Binding a mixed polar and nonpolar patch on dihydroneopterin aldolase

The chemical problem at this site on dihydroneopterin aldolase from Rhodospirillales is that aromatic rings and prolines lie among charged side chains and exposed backbone. A binder has to cover the greasy parts while compensating any polar group it takes away from water. The candidate here was an 80-residue minibinder, and each variant was made from the best design so far. All the structures were computed, so every effect on binding is a prediction rather than a measurement.

Target sequence: MRISEATLVLRGFEVQASIGIHDFEKAAPQRLLIDIELTLNSAARPEADHIDHVVDYDFLRTETAKLLTARHYELQETLCHDIAEFCLARSEVRHVSVYSRKPDVYPDCESVGFRLMASK

Starting binder: GVMEIKERLRALGEEVGVDPPDLSNLFPLMAYYAEKGKADPELEQYVLAILKRLKEKYAVQPGKEEFAEVAEELMEAIRQ

Predicted starting complex, target first:
């Protein structure tokens, strides 16, 4: 068997985010949903069923929370860029897809969001 | 009016114990709504979207149905 691609997926990560260009968005946090997909290089594939052979995904949650705690973001684009940067800084990551969305902006839409894909 | 219903919503939410972000995220926005009113339709849509979610979330929770009803009453007042 030849594995052509292996992807680690975090989907539907809900955070309370200080984000948006409007003064009313700066007045309180809002719900934000984040999906992150990491395409891993061949060195990240487990040879055996051991923690030493598995890419740890907890950093996706913890680093994203740190970004959002550290500042107010004006644009979802900027947040997606910063998430992609810390993901691509890892040697095991070849490509990243980040999708951020605001579910509470319009009563007649599920969400408004931004998706970014990047590689080394 | 809108501000009296908002105060009833806050008091009821505290009494029945709704999730804290559901109140703390809404009420700074209601202060902006008091200032801008109909002059900012993006703010109005934003507040209506939040209230709609709160109504739907709490309408199905025993003991919290009145909070959902007051949230809908506030939506109706805002739409007028």
């Amino acid at each position: 068997m030849r594995i052509s691609e292996a992807t680690l997926v975090l989907r539907g990560f809900e955070v309370q985010a200080s984000i948006g260009i409007h003064d009313f968005e700066k007045a309180a946090p809002q719900r934000l949903l984040i999906d992150i997909e990491l395409t891993l290089n061949s060195a990240a594939r487990p040879e055996a069923d051991h923690i030493d052979h598995v890419v740890d995904y907890d950093f996706l949650r913890t680093e994203t929370a740190k970004l959002l705690t550290a500042r107010h973001y004006e644009l979802q684009e900027t947040l997606c860029h910063d998430i992609a940067e810390f993901c691509l800084a890892r040697s095991e990551v070849r490509h990243v897809s980040v999708y951020s969305r605001k579910p509470d902006v319009y009563p007649d839409c599920e969400s408004v969001g931004f998706r970014l894909m990047a590689s080394k | 009016g809108v501000m009296e219903i908002k105060e009833r919503l806050r008091a009821l939410g505290e009494e029945v114990g709704v999730d804290p972000p559901d109140l703390s995220n809404l009420f700074p926005l209601m202060a902006y709504y008091a200032e801008k009113g109909k002059a900012d339709p993006e703010l109005e849509q934003y507040v209506l979207a939040i209230l709609k979610r709160l109504k739907e979330k709490y309408a199905v929770q025993p003991g919290k149905e009145e909070f959902a009803e007051v949230a809908e009453e506030l939506m109706e007042a805002i739409r007028q």

1. Y32->S shortened a tyrosine in the binder's second helix that had rested against target D23, F24 and A27. The change seemed not to matter for predicted binding, and the starting design was retained. Serine made no lasting contact with the target, which suggests that the tyrosine ring had contributed little overall despite the surface it covered.

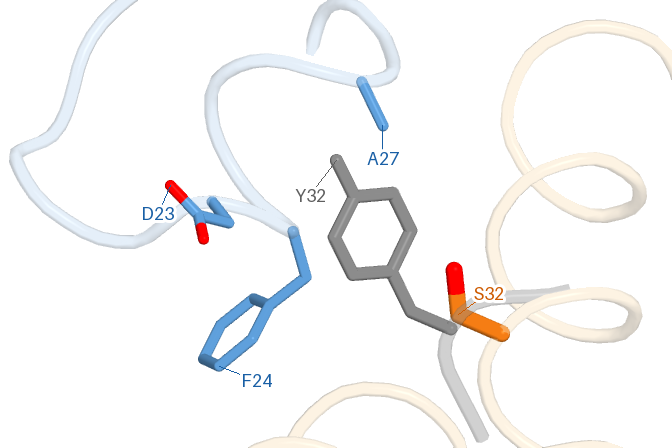
Y32->S near target D23, F24 and A27, with the old side chain in gray, the new one in orange and the target's residues in blue. Each close-up shows one of several predicted models, with close polar atoms joined by dashes; only those that persist from model to model count as bonds in the text.

2. N25->Y, also in helix 2, replaced an asparagine that hydrogen-bonded to target Q16 and to the backbone of target P29, while also leaning on that proline. What it did, basically, was reduce predicted binding, so it was dropped. The variant could not be placed reliably on the target. A plausible reason is that a long, rigid phenol cannot put hydrogen-bonding groups where a short amide does.

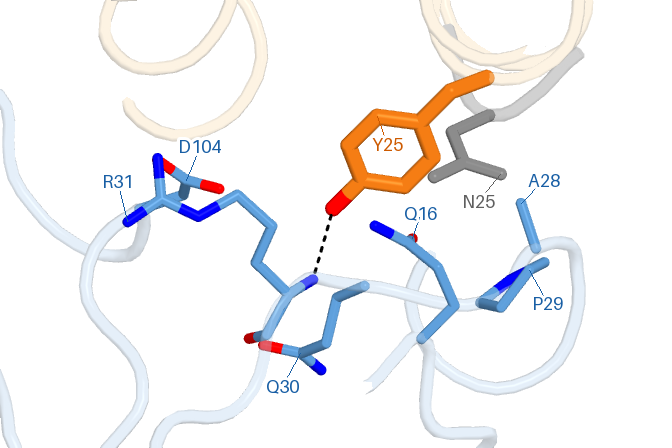
N25->Y with target Q16, A28, P29, Q30, R31 and D104.

3. N25->E came together with K52->I in helix 3. The asparagine had bonded to target Q16 and P29, and the lysine to the backbone of target P107. Modelled in complex with the target, this variant was seemingly a weaker binder and was set aside. Its binding geometry was uncertain. Neither a carboxylate nor a hydrocarbon side chain can donate a hydrogen bond to a backbone carbonyl, so either change could have been responsible.

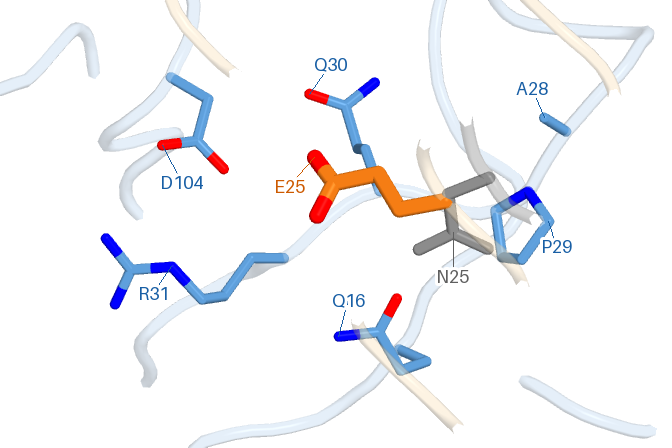
N25->E shown with target Q16, the A28 to R31 stretch and D104.

4. L29->D put an acid in helix 2 where leucine had lain against target F24. It seemed to hurt predicted binding, and leucine stayed. No dependable arrangement of the complex emerged. Aspartate is costly to pull out of water and offers a phenyl ring little nonpolar surface, and the nearby target D23 may have repelled it as well.

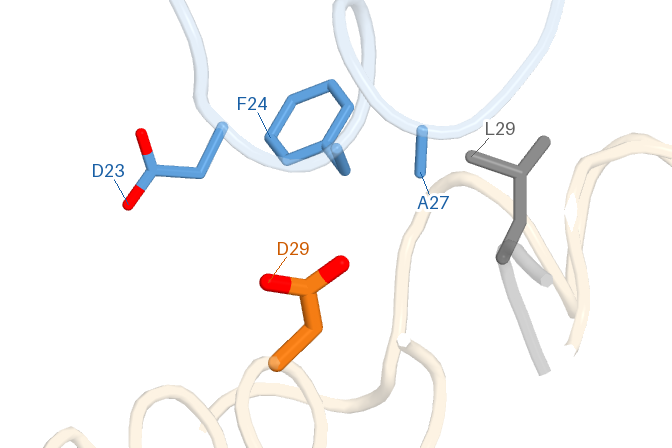
L29->D laid onto the earlier design's pose, beside target D23, F24 and A27.

5. P28->A in helix 2 was paired with Q45->W in helix 3. The binder's proline had touched target A28, and its glutamine had touched target Y106. The net effect was to lower predicted binding, and neither change was kept. The modelled placement was too uncertain to read contacts from. Losing proline's rigidity or adding a bulky indole might each explain the result.

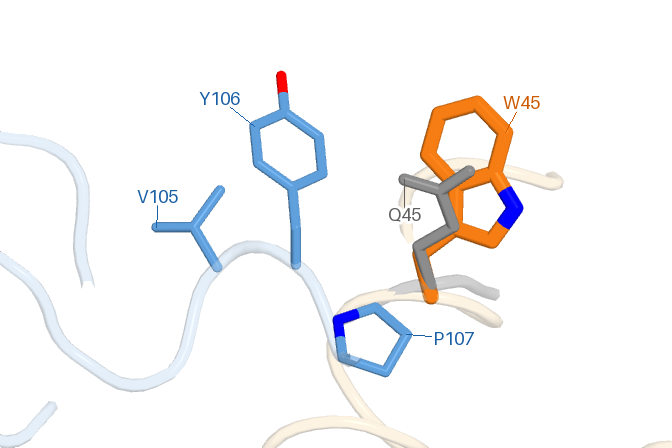
Q45->W beside target V105, Y106 and P107.

6. I50->Q exchanged a helix 3 isoleucine that had pressed against target D104. In the modelled complex, the variant appeared to be a stronger binder, and it became the best design so far. Glutamine hydrogen-bonded to the backbone of D104, probably satisfying a polar group that isoleucine could only cover. The surrounding contacts shifted too: binder Y46 gained target E25 and V105 while leaving D104, binder A49 gained V105, and binder P28 came away from target A28.

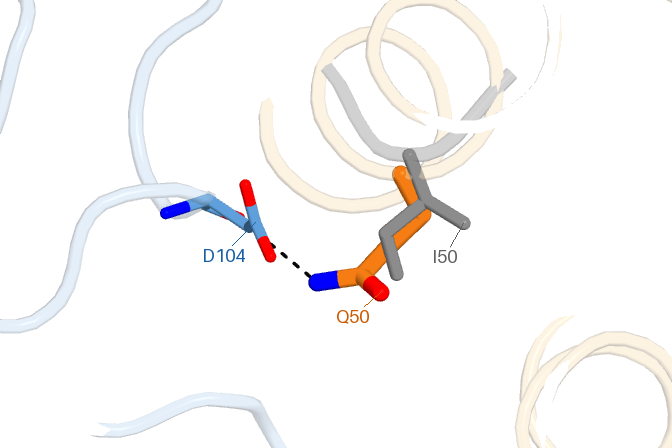
I50->Q next to target D104.

7. K38->P altered a binder loop residue with no persistent target contact, and R53->F altered helix 3. The arginine had lain against target R31 and D104, forming a salt bridge with the acid but bringing its own positive charge close to R31. Together the changes seemed to help predicted binding, and both were carried forward. Phenylalanine still touched R31 and D104, the new proline made no lasting contact, and binder L29 lost touch with target F24. Relief of charge repulsion may have outweighed the lost salt bridge, although a stiffer loop could also have contributed.

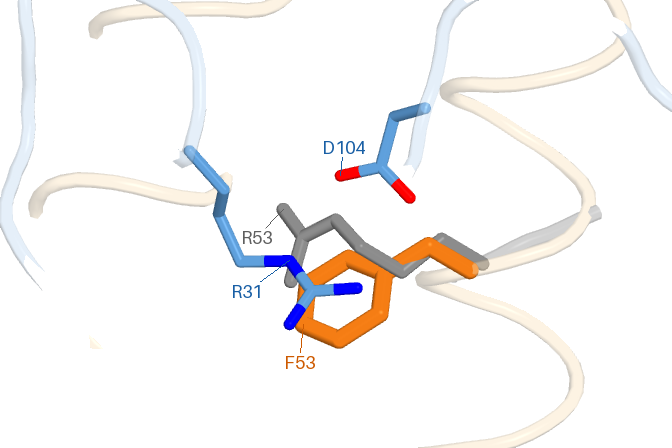
R53->F with target R31 and D104.

8. K52->Q replaced the helix 3 lysine that now both rested on target P107 and hydrogen-bonded to its backbone. What this did was weaken predicted binding, so lysine was retained. Glutamine held no stable contact, and binder N25 also lost its bond to the backbone of target P29. Glutamine can donate hydrogen bonds, so the likely shortfall was in reach or positive charge, both of which the isoleucine tried earlier also lacked.

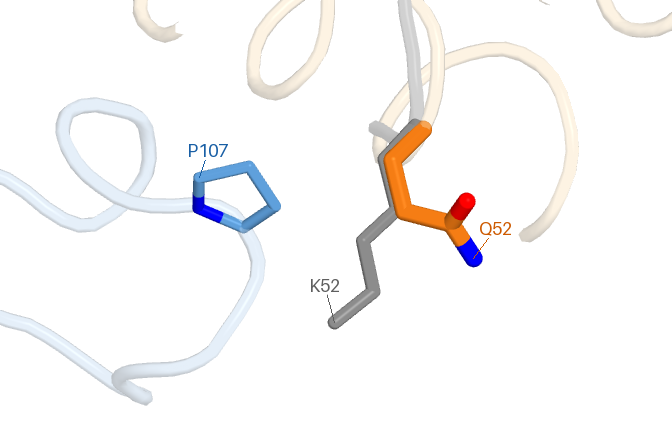
K52->Q beside target P107.

9. N25->W was combined with L43->A in helix 3. The asparagine had linked target Q16 and P29, while the leucine had sat against target F24. Modelled with the target, the variant looked a far weaker binder and was discarded. It had no well-defined bound position. Tryptophan probably could not reproduce the amide's bonds, and alanine would cover less of F24, but their shares of the loss could not be separated.

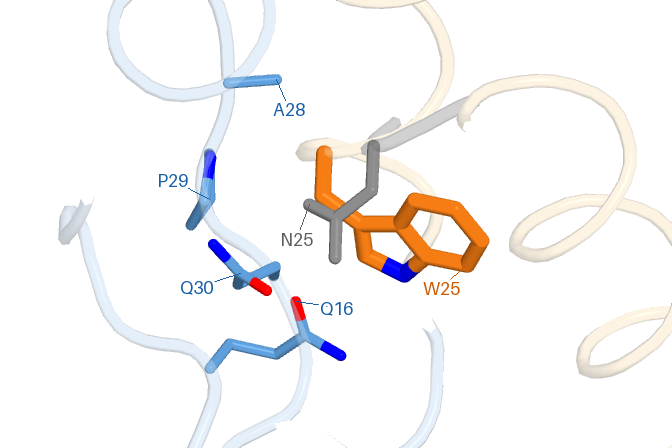
N25->W with target Q16, A28, P29 and Q30.

10. Q50->G removed the helix 3 side chain that bonded to the backbone of target D104. This seemed to hurt predicted binding badly, and glutamine stayed. The modelling gave no trustworthy complex. Glycine has no side chain to make that bond or fill the space, and its flexibility tends to destabilize helices, so both the contact and the helix supporting it may have suffered.

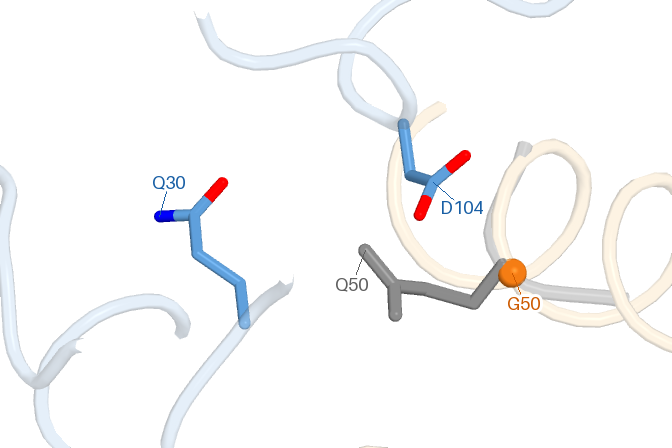
Q50->G superimposed on the earlier design's pose, with target Q30 and D104.

11. F53->Q put a flexible amide in place of the helix 3 ring that touched target R31 and D104. Basically, it reduced predicted binding, and it was not kept. Glutamine reached the same target residues, although binder Y46 lost a hydrogen bond to target Q30. Since both side chains are neutral, avoiding a positive charge was apparently only part of what mattered here. A flat ring may fit better against the guanidinium group of R31.

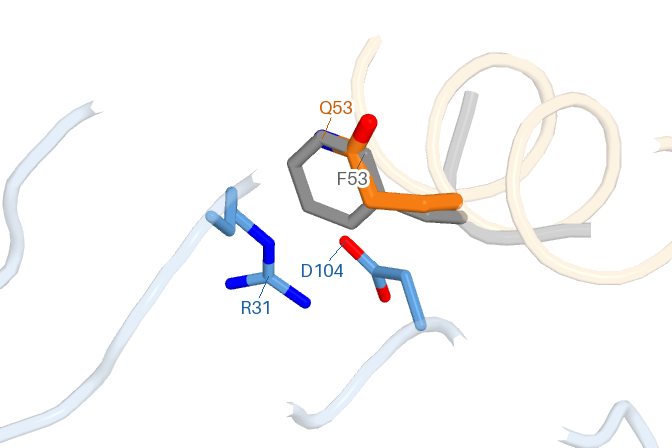
F53->Q near target R31 and D104.

12. D40->S changed a binder loop residue that only grazed target F24, and F53->I replaced the ring lying on target R31 and D104. The modelled variant came out as a much weaker binder, so both changes were dropped. Its position on the target was unresolved. A poor fit for branched isoleucine would agree with a preference for a ring at 53, but the aspartate may also have helped to shape the loop before helix 3.

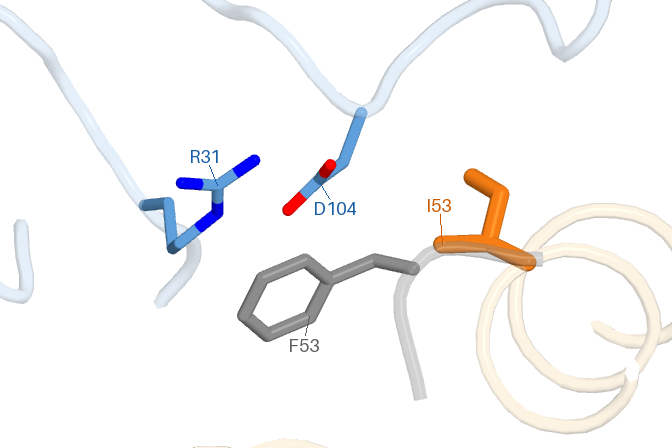
F53->I shown with target R31 and D104.

13. Y32->M replaced the helix 2 tyrosine, which by then touched target D23 and F24. The change seemed to help predicted binding, and this variant became the best design so far. Methionine kept both neighbours, and binder L29 regained its contact with F24. A flexible nonpolar chain may have let the two binder residues settle around that ring together. Serine, which had made no evident difference in the starting design, would have removed the tyrosine's bulk without supplying this packing.

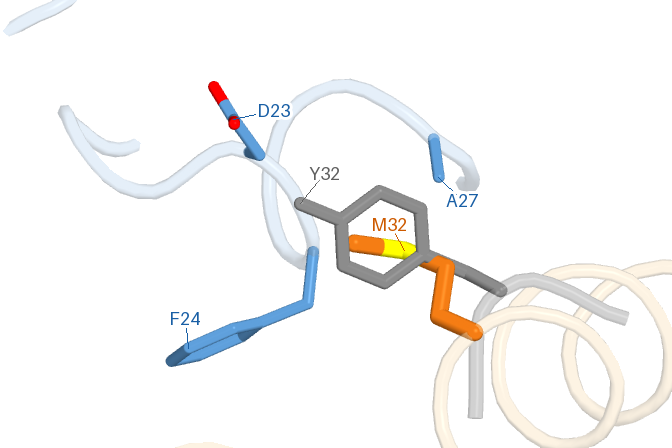
Y32->M beside target D23, F24 and A27.

14. N25->L was made along with Q45->I. The asparagine had touched target A28 and P29 and bonded to Q16 and the P29 backbone, while the glutamine now lay against target P107. What the pair did was cut predicted binding sharply, and neither was retained. Leucine only brushed A28 and P29, isoleucine touched target Y106 instead of P107, and binder Y46 lost its hydrogen bond to target Q30. Leucine is close to asparagine in size, which points to the missing amide as a cause, though the change at 45 may have shared the blame.

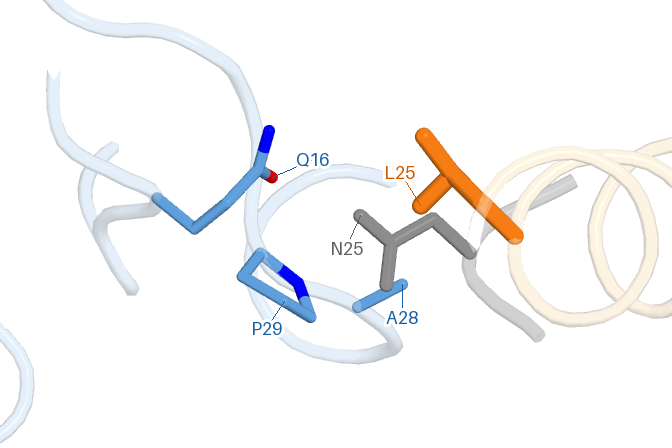
N25->L with target Q16, A28 and P29.

15. P21->Q changed a helix 2 proline with no regular target contact, and F53->H changed the ring against target R31 and D104. Modelled in the complex, the variant was seemingly a stronger binder, and both changes were carried forward. The new glutamine lightly touched target Q16 and P29. Histidine preserved the contacts with R31 and D104 and added a hydrogen bond to R31. A neutral imidazole is flat and can accept a bond from arginine, which may explain the gain, but it was never tested apart from the change at 21.

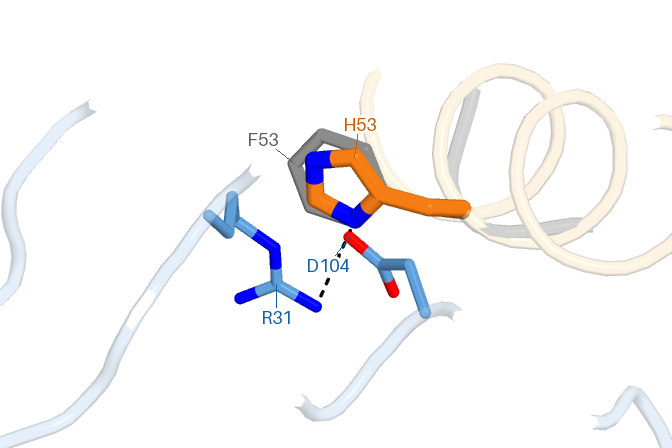
F53->H next to target R31 and D104.

16. L43->M and Y46->R both fell in helix 3. The leucine had touched target F24, and the tyrosine had spread across target F24, E25, Q30 and V105. The pair seemed to hurt predicted binding severely and was dropped. No reliable bound structure was obtained. Arginine probably could not replace the broad aromatic surface, even with acidic target residues nearby, though methionine's part remained unknown.

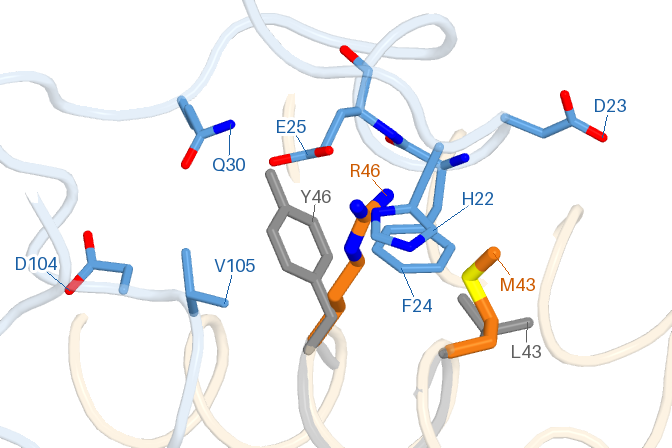
Y46->R and L43->M laid onto the earlier design's pose, with target H22 to E25, Q30, D104 and V105.

The best design overall was variant 15, which carried P21->Q, Y32->M, K38->P, I50->Q and R53->H relative to the start. It was predicted to bind far better than the starting design, and its interface was modelled with confidence.

Final binder: GVMEIKERLRALGEEVGVDPQDLSNLFPLMAMYAEKGPADPELEQYVLAQLKHLKEKYAVQPGKEEFAEVAEELMEAIRQ

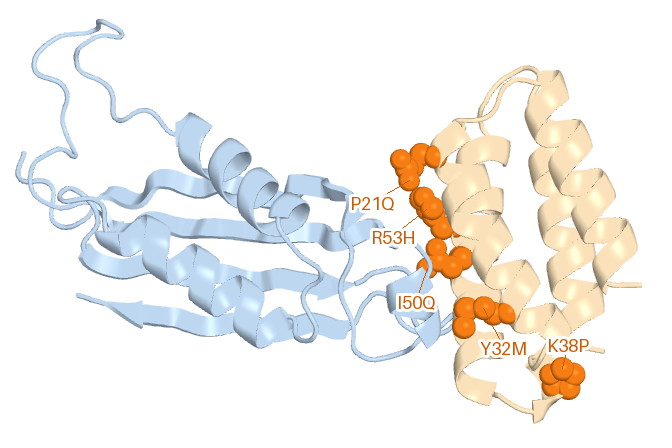
The whole final complex, with the target in pale blue, the binder in pale orange and the side chains that differ from the start as orange spheres.

For this target, the predictions favored nonpolar cover around target F24, supplied by binder L29, M32, L43 and Y46, with the small A49 lying against the target loop from D104 to P107. Around that packing they favored well-placed hydrogen bonds: a short amide at binder 25 for target Q16 and the P29 backbone, glutamine at 50 for the D104 backbone, and lysine at 52 for the P107 backbone. At binder 53, facing target R31 and D104, they leaned toward a flat ring, possibly best as a histidine that can also hydrogen-bond. Binder K36 formed a salt bridge with target D23, but its value was not tested.

The predictions argued against an acid at binder 29, tyrosine at 25, glycine at 50, and glutamine at 52 or 53. Other replacements for N25, and changes to P28, D40, L43, Q45 or Y46, also fared poorly, but they were tried only in pairs, so those warnings are less certain.